A nanobody against a Streptomyces acyl carrier protein

The surface this nanobody covers is mostly helical, with tyrosines and aliphatic side chains at its centre and an arginine at one edge. It belongs to an acyl carrier protein from Streptomyces. The structures are computed, and every change in binding described here is a prediction rather than a measurement.

Target sequence: MDADDALEYIRTTLADLLAEVLHMDAGQLDHHLRLDHYGMDSLMAAQVLVTVHQRYGIDIPPMELLCSNGTIDDLARILYVRLGLAGQSSSAAPAGVPAQASEEKEPETASARPVA

Starting nanobody, numbered sequentially along the chain: QVQLVESGGGLVQAGGSLRLSCAASGRTFSINAMGWFRQAPGKEREIVGAIRWDDGKTYYADSVRGRVTISRDYAQNTVYLQMNSLKPEDTAVYYCAASRVIDFELYYYAPVYAYWGQGTQVTVSS

Modelled complex:
Amino acid sequence: MDADDALEYIRTTLADLLAEVLHMDAGQLDHHLRLDHYGMDSLMAAQVLVTVHQRYGIDIPPMELLCSNGTIDDLARILYVRLGLAGQSSSAAPAGVPAQASEEKEPETASARPVA
Amino acid sequence: QVQLVESGGGLVQAGGSLRLSCAASGRTFSINAMGWFRQAPGKEREIVGAIRWDDGKTYYADSVRGRVTISRDYAQNTVYLQMNSLKPEDTAVYYCAASRVIDFELYYYAPVYAYWGQGTQVTVSS
């Protein structure tokens, strides 16, 4: 199972989003430095959280971000947990369903981007 | 608050074809992808394939590639799984699932799907 690959994919995706919001290149962002170091304010944070909702279907309460260190890594881990990937890193079935649907690793022929 | 209802399962001879349907109702505006999973007796549930709702982009597992097609009817909030050249090893309960995630790369992972149907039995006889 490639749950660790999913976390890295999420980190990369968030870095790209934040770079766009901050008007920076993603390579300029340290994933472990607080985003307010780069000038992120509450309006930018709201914009990020709206985009996260649109992309992942996840509503992250502002308080949850405030209780974190406000880094890219923190946001990525919040999403990773909220998507259910952390407790089921081996492609486990959805919660409440008796069968554990083991996803095989990401399909090589479709790569991690099915049909794409 | 999304409900998924599968239909179209049944008994079919090897080499035959079958089309499964999954109708979504409720707050369907939150659905960005739909997927099909299956679970054979004594085995773990596995992905069959998925479709991104807005653009129709599809993913298929290697075990079924070339033999299945996923399509959608956007107006009826329904996704279909067309299965051809069926084999006895395709015998399983087939589940429809729906996800709020837009990122295509994540559709492989079952936890990404927030809503699940009850399943429909497909049995392929020799």

CDR3 makes most of the starting contacts. Its Val101, Asp103 and Leu106 gather around the target's Tyr56, with Asp103, Glu105 and Leu106 against target Tyr9. Asp103 also hydrogen bonds to Tyr56 and forms a salt bridge with target Arg55, whose backbone pairs with that of binder Ile102. Further along, binder Tyr109 and Pro111 flank target Leu85. Each round makes several swaps in the reference, the best design so far, and is compared with it.

The first round is Y59I/Y109R, and the predicted effect is negative. Binder Tyr59, in CDR2, has no steady contact, but Tyr109 lies against the target's Met1, Asp2, Ala6 and Leu85 and hydrogen bonds to the Asp2 backbone. Arginine may be a poor substitute on that largely nonpolar patch, though the variant gives no reliable pose to check.

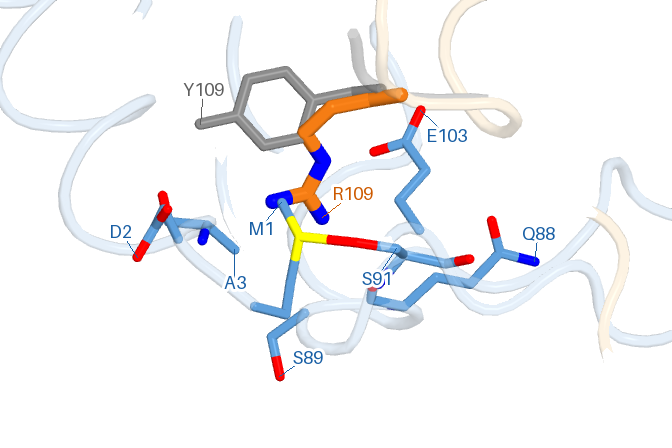
Y109R overlaid on the reference pose near target Met1 and Asp2, with the old side chain gray, the new one orange and target residues blue. These views use one predicted model apiece and draw its polar contacts as dashes; only those that persist from model to model count as bonds in the text.

R100S/E105D also has a negative predicted effect. Binder Arg100 only grazes target residues 55 to 57, while Glu105 rests on target Tyr9. Both replacements are shorter and might fall short of these partners, but no dependable placement emerges.

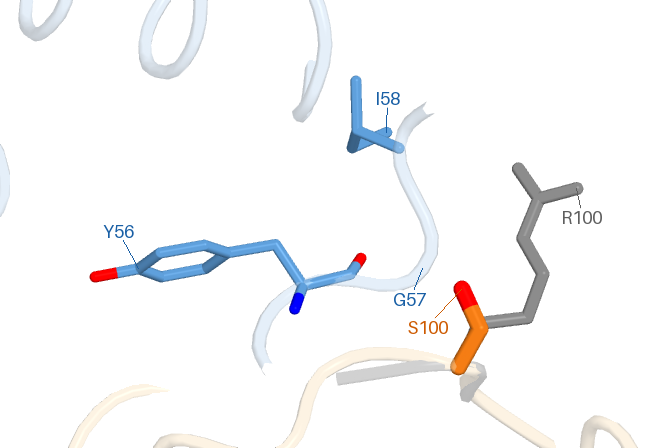
R100S on the reference pose, beside target Tyr56, Gly57 and Ile58.

With Y108L/Y109D, the prediction is negative. Binder Tyr108 merely brushes target Met1 and Ser91, so the likelier cost is at 109, where a carboxylate replaces a ring next to target Leu85 and the acidic Asp2. The new pose is uncertain.

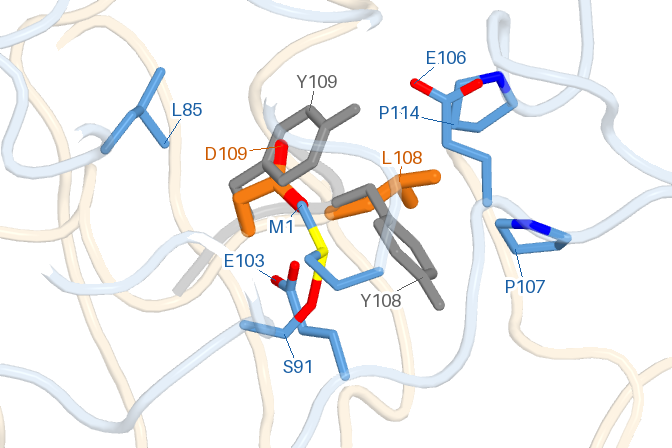
Y108L/Y109D on the reference pose, with target Met1, Leu85 and Ser91.

For V101P/Y109T, the predicted effect is negative. Binder Val101 sits against target Tyr56, and proline there removes a backbone NH and constrains the loop. Threonine at 109 keeps a hydroxyl but lacks tyrosine's reach. Either could explain why no clear pose forms.

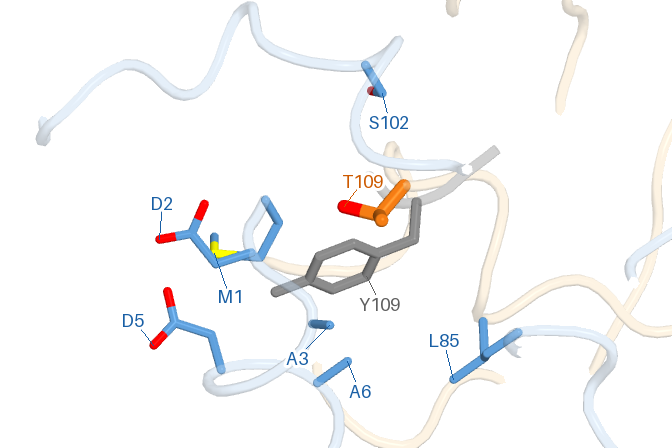
Y109T among target Met1, Asp2, Ala6 and Leu85.

Next, I102T/F104I/Y108K/Y109R comes out negative in the prediction. It alters the binder residue lying against target Arg55 and removes three aromatic rings, of which only Tyr109 is in steady contact. The variant cannot be placed with confidence, and losing Tyr109 is one plausible cause among four.

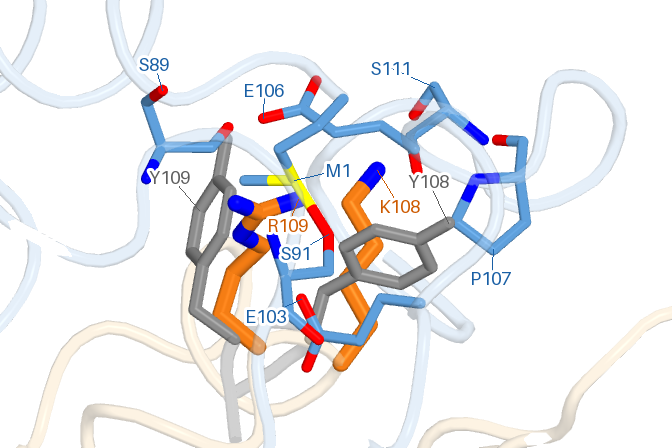
Y108K/Y109R on the reference pose, near target Met1, Ser89 and Ser91.

The predicted effect of T58L/Y59V/L106F/Y108G is negative. The two CDR2 positions have no stable contact, whereas binder Leu106 fits against target Tyr9 and Tyr56. Phenylalanine may be too bulky there, and glycine at 108 may loosen the loop, but there is no trustworthy pose to settle it.

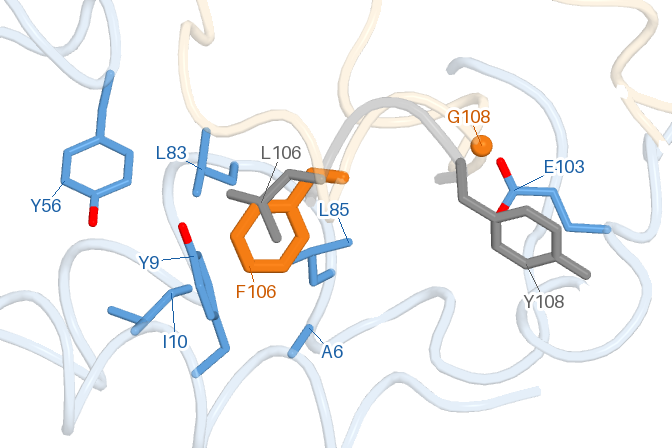
L106F/Y108G on the reference pose, with target Tyr9, Ile10 and Tyr56.

K57G/Y107D/Y108N/Y109T gives a negative predicted effect. Binder Lys57 and Tyr107 make no lasting contact, but three consecutive tyrosines become small polar residues. That presumably sacrifices the packing of Tyr109 on target Ala6 and Leu85, and the binding mode is left undefined.

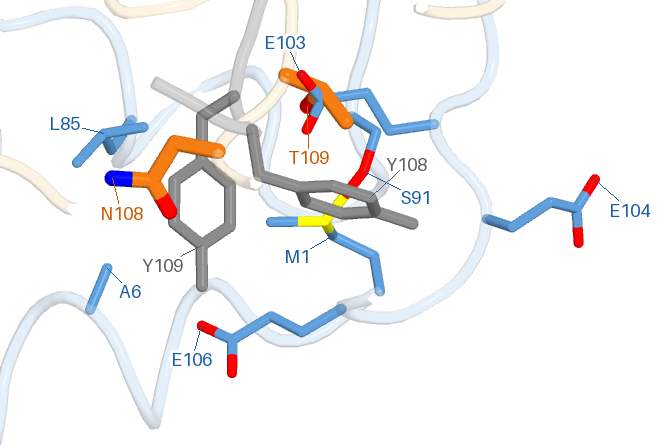
Y108N/Y109T on the reference pose, near target Met1, Ala6 and Leu85.

For K57N/Y59K/Y108N/P111L the prediction is likewise negative, with no convincing pose. Of these binder residues only Pro111 is firmly engaged, against target Gly84, Leu85 and Gln88. Leucine is larger and frees the backbone, which could spoil that fit. The starting design remains the reference.

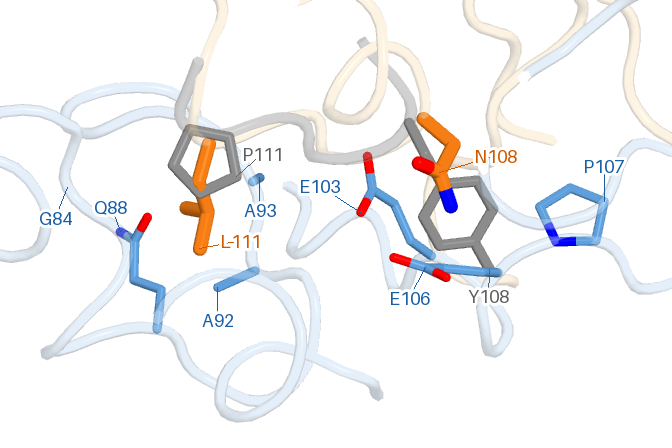
Y108N/P111L on the reference pose, with target Gly84, Gln88 and Ala92.

I102A/A110E has a positive predicted effect and becomes the reference. The pose shifts, yet binder Ala102 keeps both the backbone hydrogen bond and the packing with target Arg55, so that contact does not need a large side chain. Binder Ala110 grazed target Pro94, and Glu110 has no steady partner. These contacts do not explain the gain.

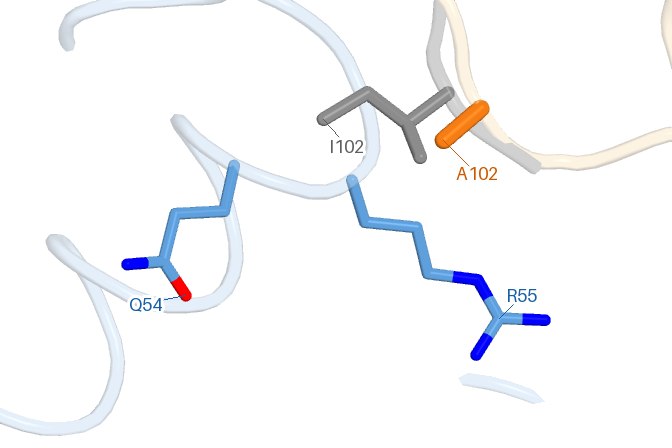
I102A beside target Gln54 and Arg55.

With D54S/F104P/Y108R/V112I, the predicted effect is positive, and all four swaps are carried forward. In a shifted pose, binder Arg108 reaches target Met1, and Ile112 settles against target Leu83, which valine only skimmed. The extra carbon plausibly improves that hydrophobic contact, though no swap is isolated. Binder positions 54 and 104 still have no steady contact, and Asp103 loses its hydrogen bond and packing with target Tyr56.

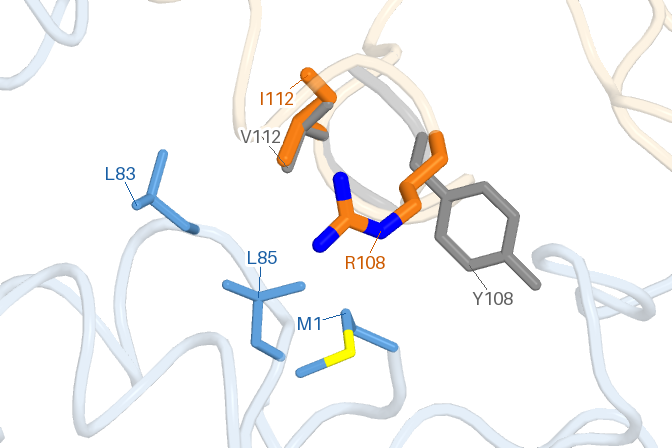
Y108R/V112I with target Met1, Leu83 and Leu85, the old binder overlaid on the new pose.

M34V/D55G/E105G/Y107W is predicted to have a positive effect and takes over as the reference. Binder Gly105 gives up most of the glutamate's contact with target Tyr9, and the other three positions engage nothing steadily, before or after. The gains appear elsewhere as the pose moves: binder Asp103 recovers its hydrogen bond and packing with target Tyr56, and Leu106 reaches target Ile10. Meanwhile Asp103 no longer packs against target Arg55, and Arg108 leaves Met1. Glycine may let the loop seat itself better, but the credit belongs to the whole set.

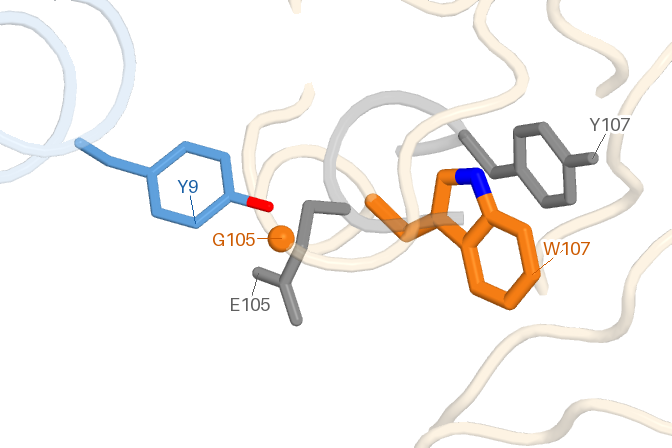
E105G/Y107W, shown with target Tyr9.

For L106Y/P111L, the predicted effect is strongly negative, and no reliable pose survives. Both swaps enlarge well-seated residues: binder Leu106 against target Tyr9, Ile10 and Tyr56, and Pro111 against target Gly84, Leu85 and Gln88. Crowding is a reasonable inference, consistent with the earlier variants at both positions.

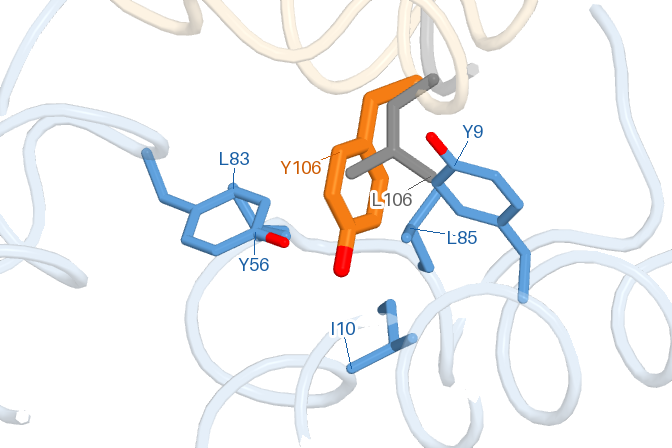
L106Y on the reference pose, among target Tyr9, Ile10, Tyr56, Leu83 and Leu85.

V101Y/A102Q/D103V/G105Y brings a large negative predicted effect. In the reference, binder Asp103 hydrogen bonds to both target Tyr9 and Tyr56, which a valine side chain cannot do. The other swaps add bulk beside those tyrosines and target Arg55. The variant has no well-defined placement, so the causes stay entangled.

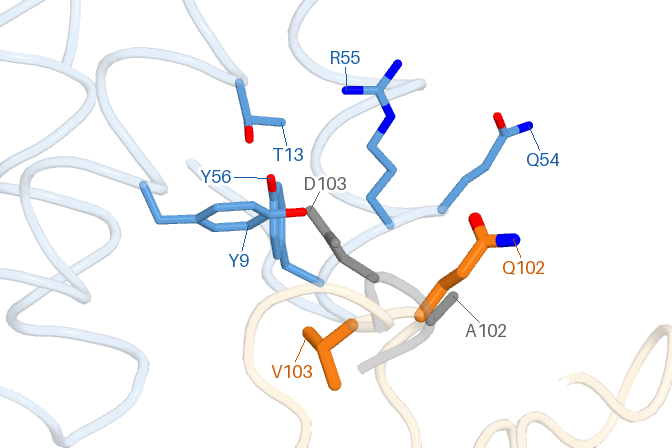
A102Q/D103V on the reference pose, with target Tyr9, Arg55 and Tyr56.

The prediction for D103H/Y109H is sharply negative, again with an uncertain pose. Histidine can hydrogen bond, but probably cannot mimic a compact carboxylate between the two target tyrosines. At binder position 109 it is shorter than tyrosine, which now packs against target Ala6 and Leu85 and hydrogen bonds to the Ala6 backbone.

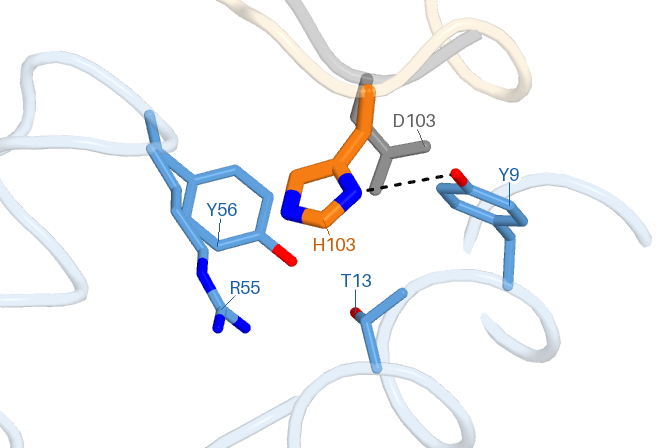
D103H among target Tyr9, Thr13, Arg55 and Tyr56.

With R100Y/D103N/P111R/Y115Q, the predicted effect is heavily negative. Asparagine nearly matches binder Asp103 in shape, but loses the charge and trades an acceptor for a donor. The swaps also remove Arg100 from target Gly57, put a long charged chain in Pro111's place by target Leu85, and alter Tyr115, which only grazes target Gln100. Without a credible pose, none can be singled out.

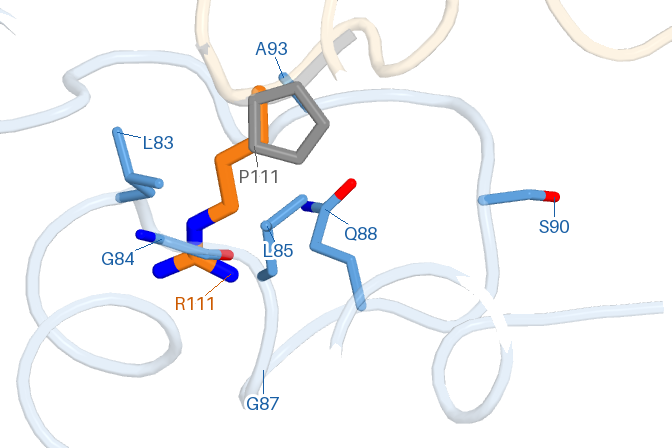
P111R on the reference pose, near target Gly84, Leu85 and Gln88.

V101Q/E110L has a strongly negative predicted effect. Binder Gln101 keeps valine's contact with target Tyr56, adds a hydrogen bond to its backbone and reaches target Leu83. Leu110 only brushes target Gln88, much as the glutamate brushed Ser91 and Ala92. But the pose shifts: binder Ala102 loses its backbone bond and packing with target Arg55, and Asp103 loses its hydrogen bond to Tyr56. The new contacts seem to cost more valuable ones.

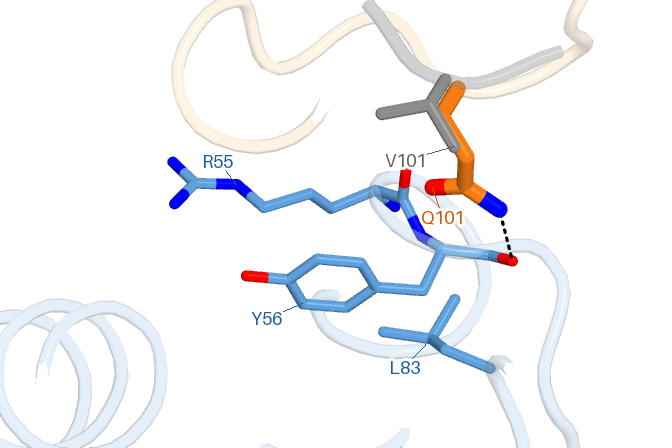
V101Q with target Arg55, Tyr56 and Leu83, the old binder overlaid on the new pose.

The best design overall is the one from round eleven, combining I102A/A110E, D54S/F104P/Y108R/V112I and M34V/D55G/E105G/Y107W. Its predicted binding is far better than the start's, with moderate confidence in the modelled interface.

Final sequence: QVQLVESGGGLVQAGGSLRLSCAASGRTFSINAVGWFRQAPGKEREIVGAIRWSGGKTYYADSVRGRVTISRDYAQNTVYLQMNSLKPEDTAVYYCAASRVADPGLWRYEPIYAYWGQGTQVTVSS

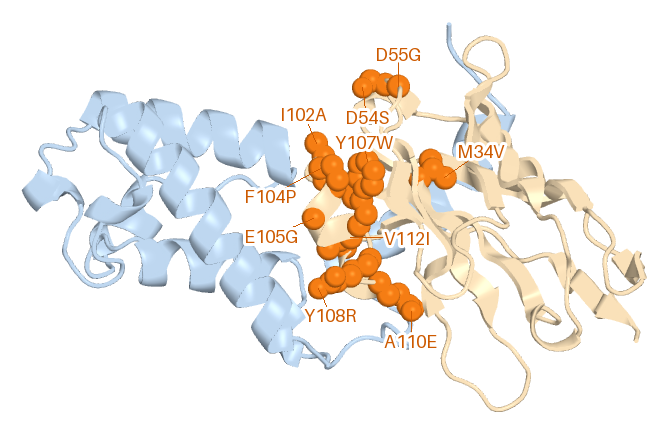
The whole final complex, with the target pale blue, the binder pale orange and side chains that differ from the start as orange spheres.

The predictions favor a binder that fits CDR3 closely around the target's Tyr9 and Tyr56. That means aspartate at binder position 103 to hydrogen bond with both, valine at 101 against Tyr56, and leucine at 106 against both rings and target Ile10. Alanine suffices at 102, where the backbone pairs with target Arg55, and Arg100 rests on target Gly57. On the neighbouring patch, they favor binder Tyr109 against target Ala6 and Leu85, Pro111 against target Gly84, Leu85 and Gln88, and isoleucine at 112 against target Leu83.

They disfavor variants that replace binder Asp103 or Tyr109, put aromatic rings at 106 or longer side chains at 111, or gain a contact at 101 while losing the backbone pairing with target Arg55. Since every swap comes with others, these preferences are inferences. The predicted gains come from changing the residues around these anchors while leaving the anchors in place.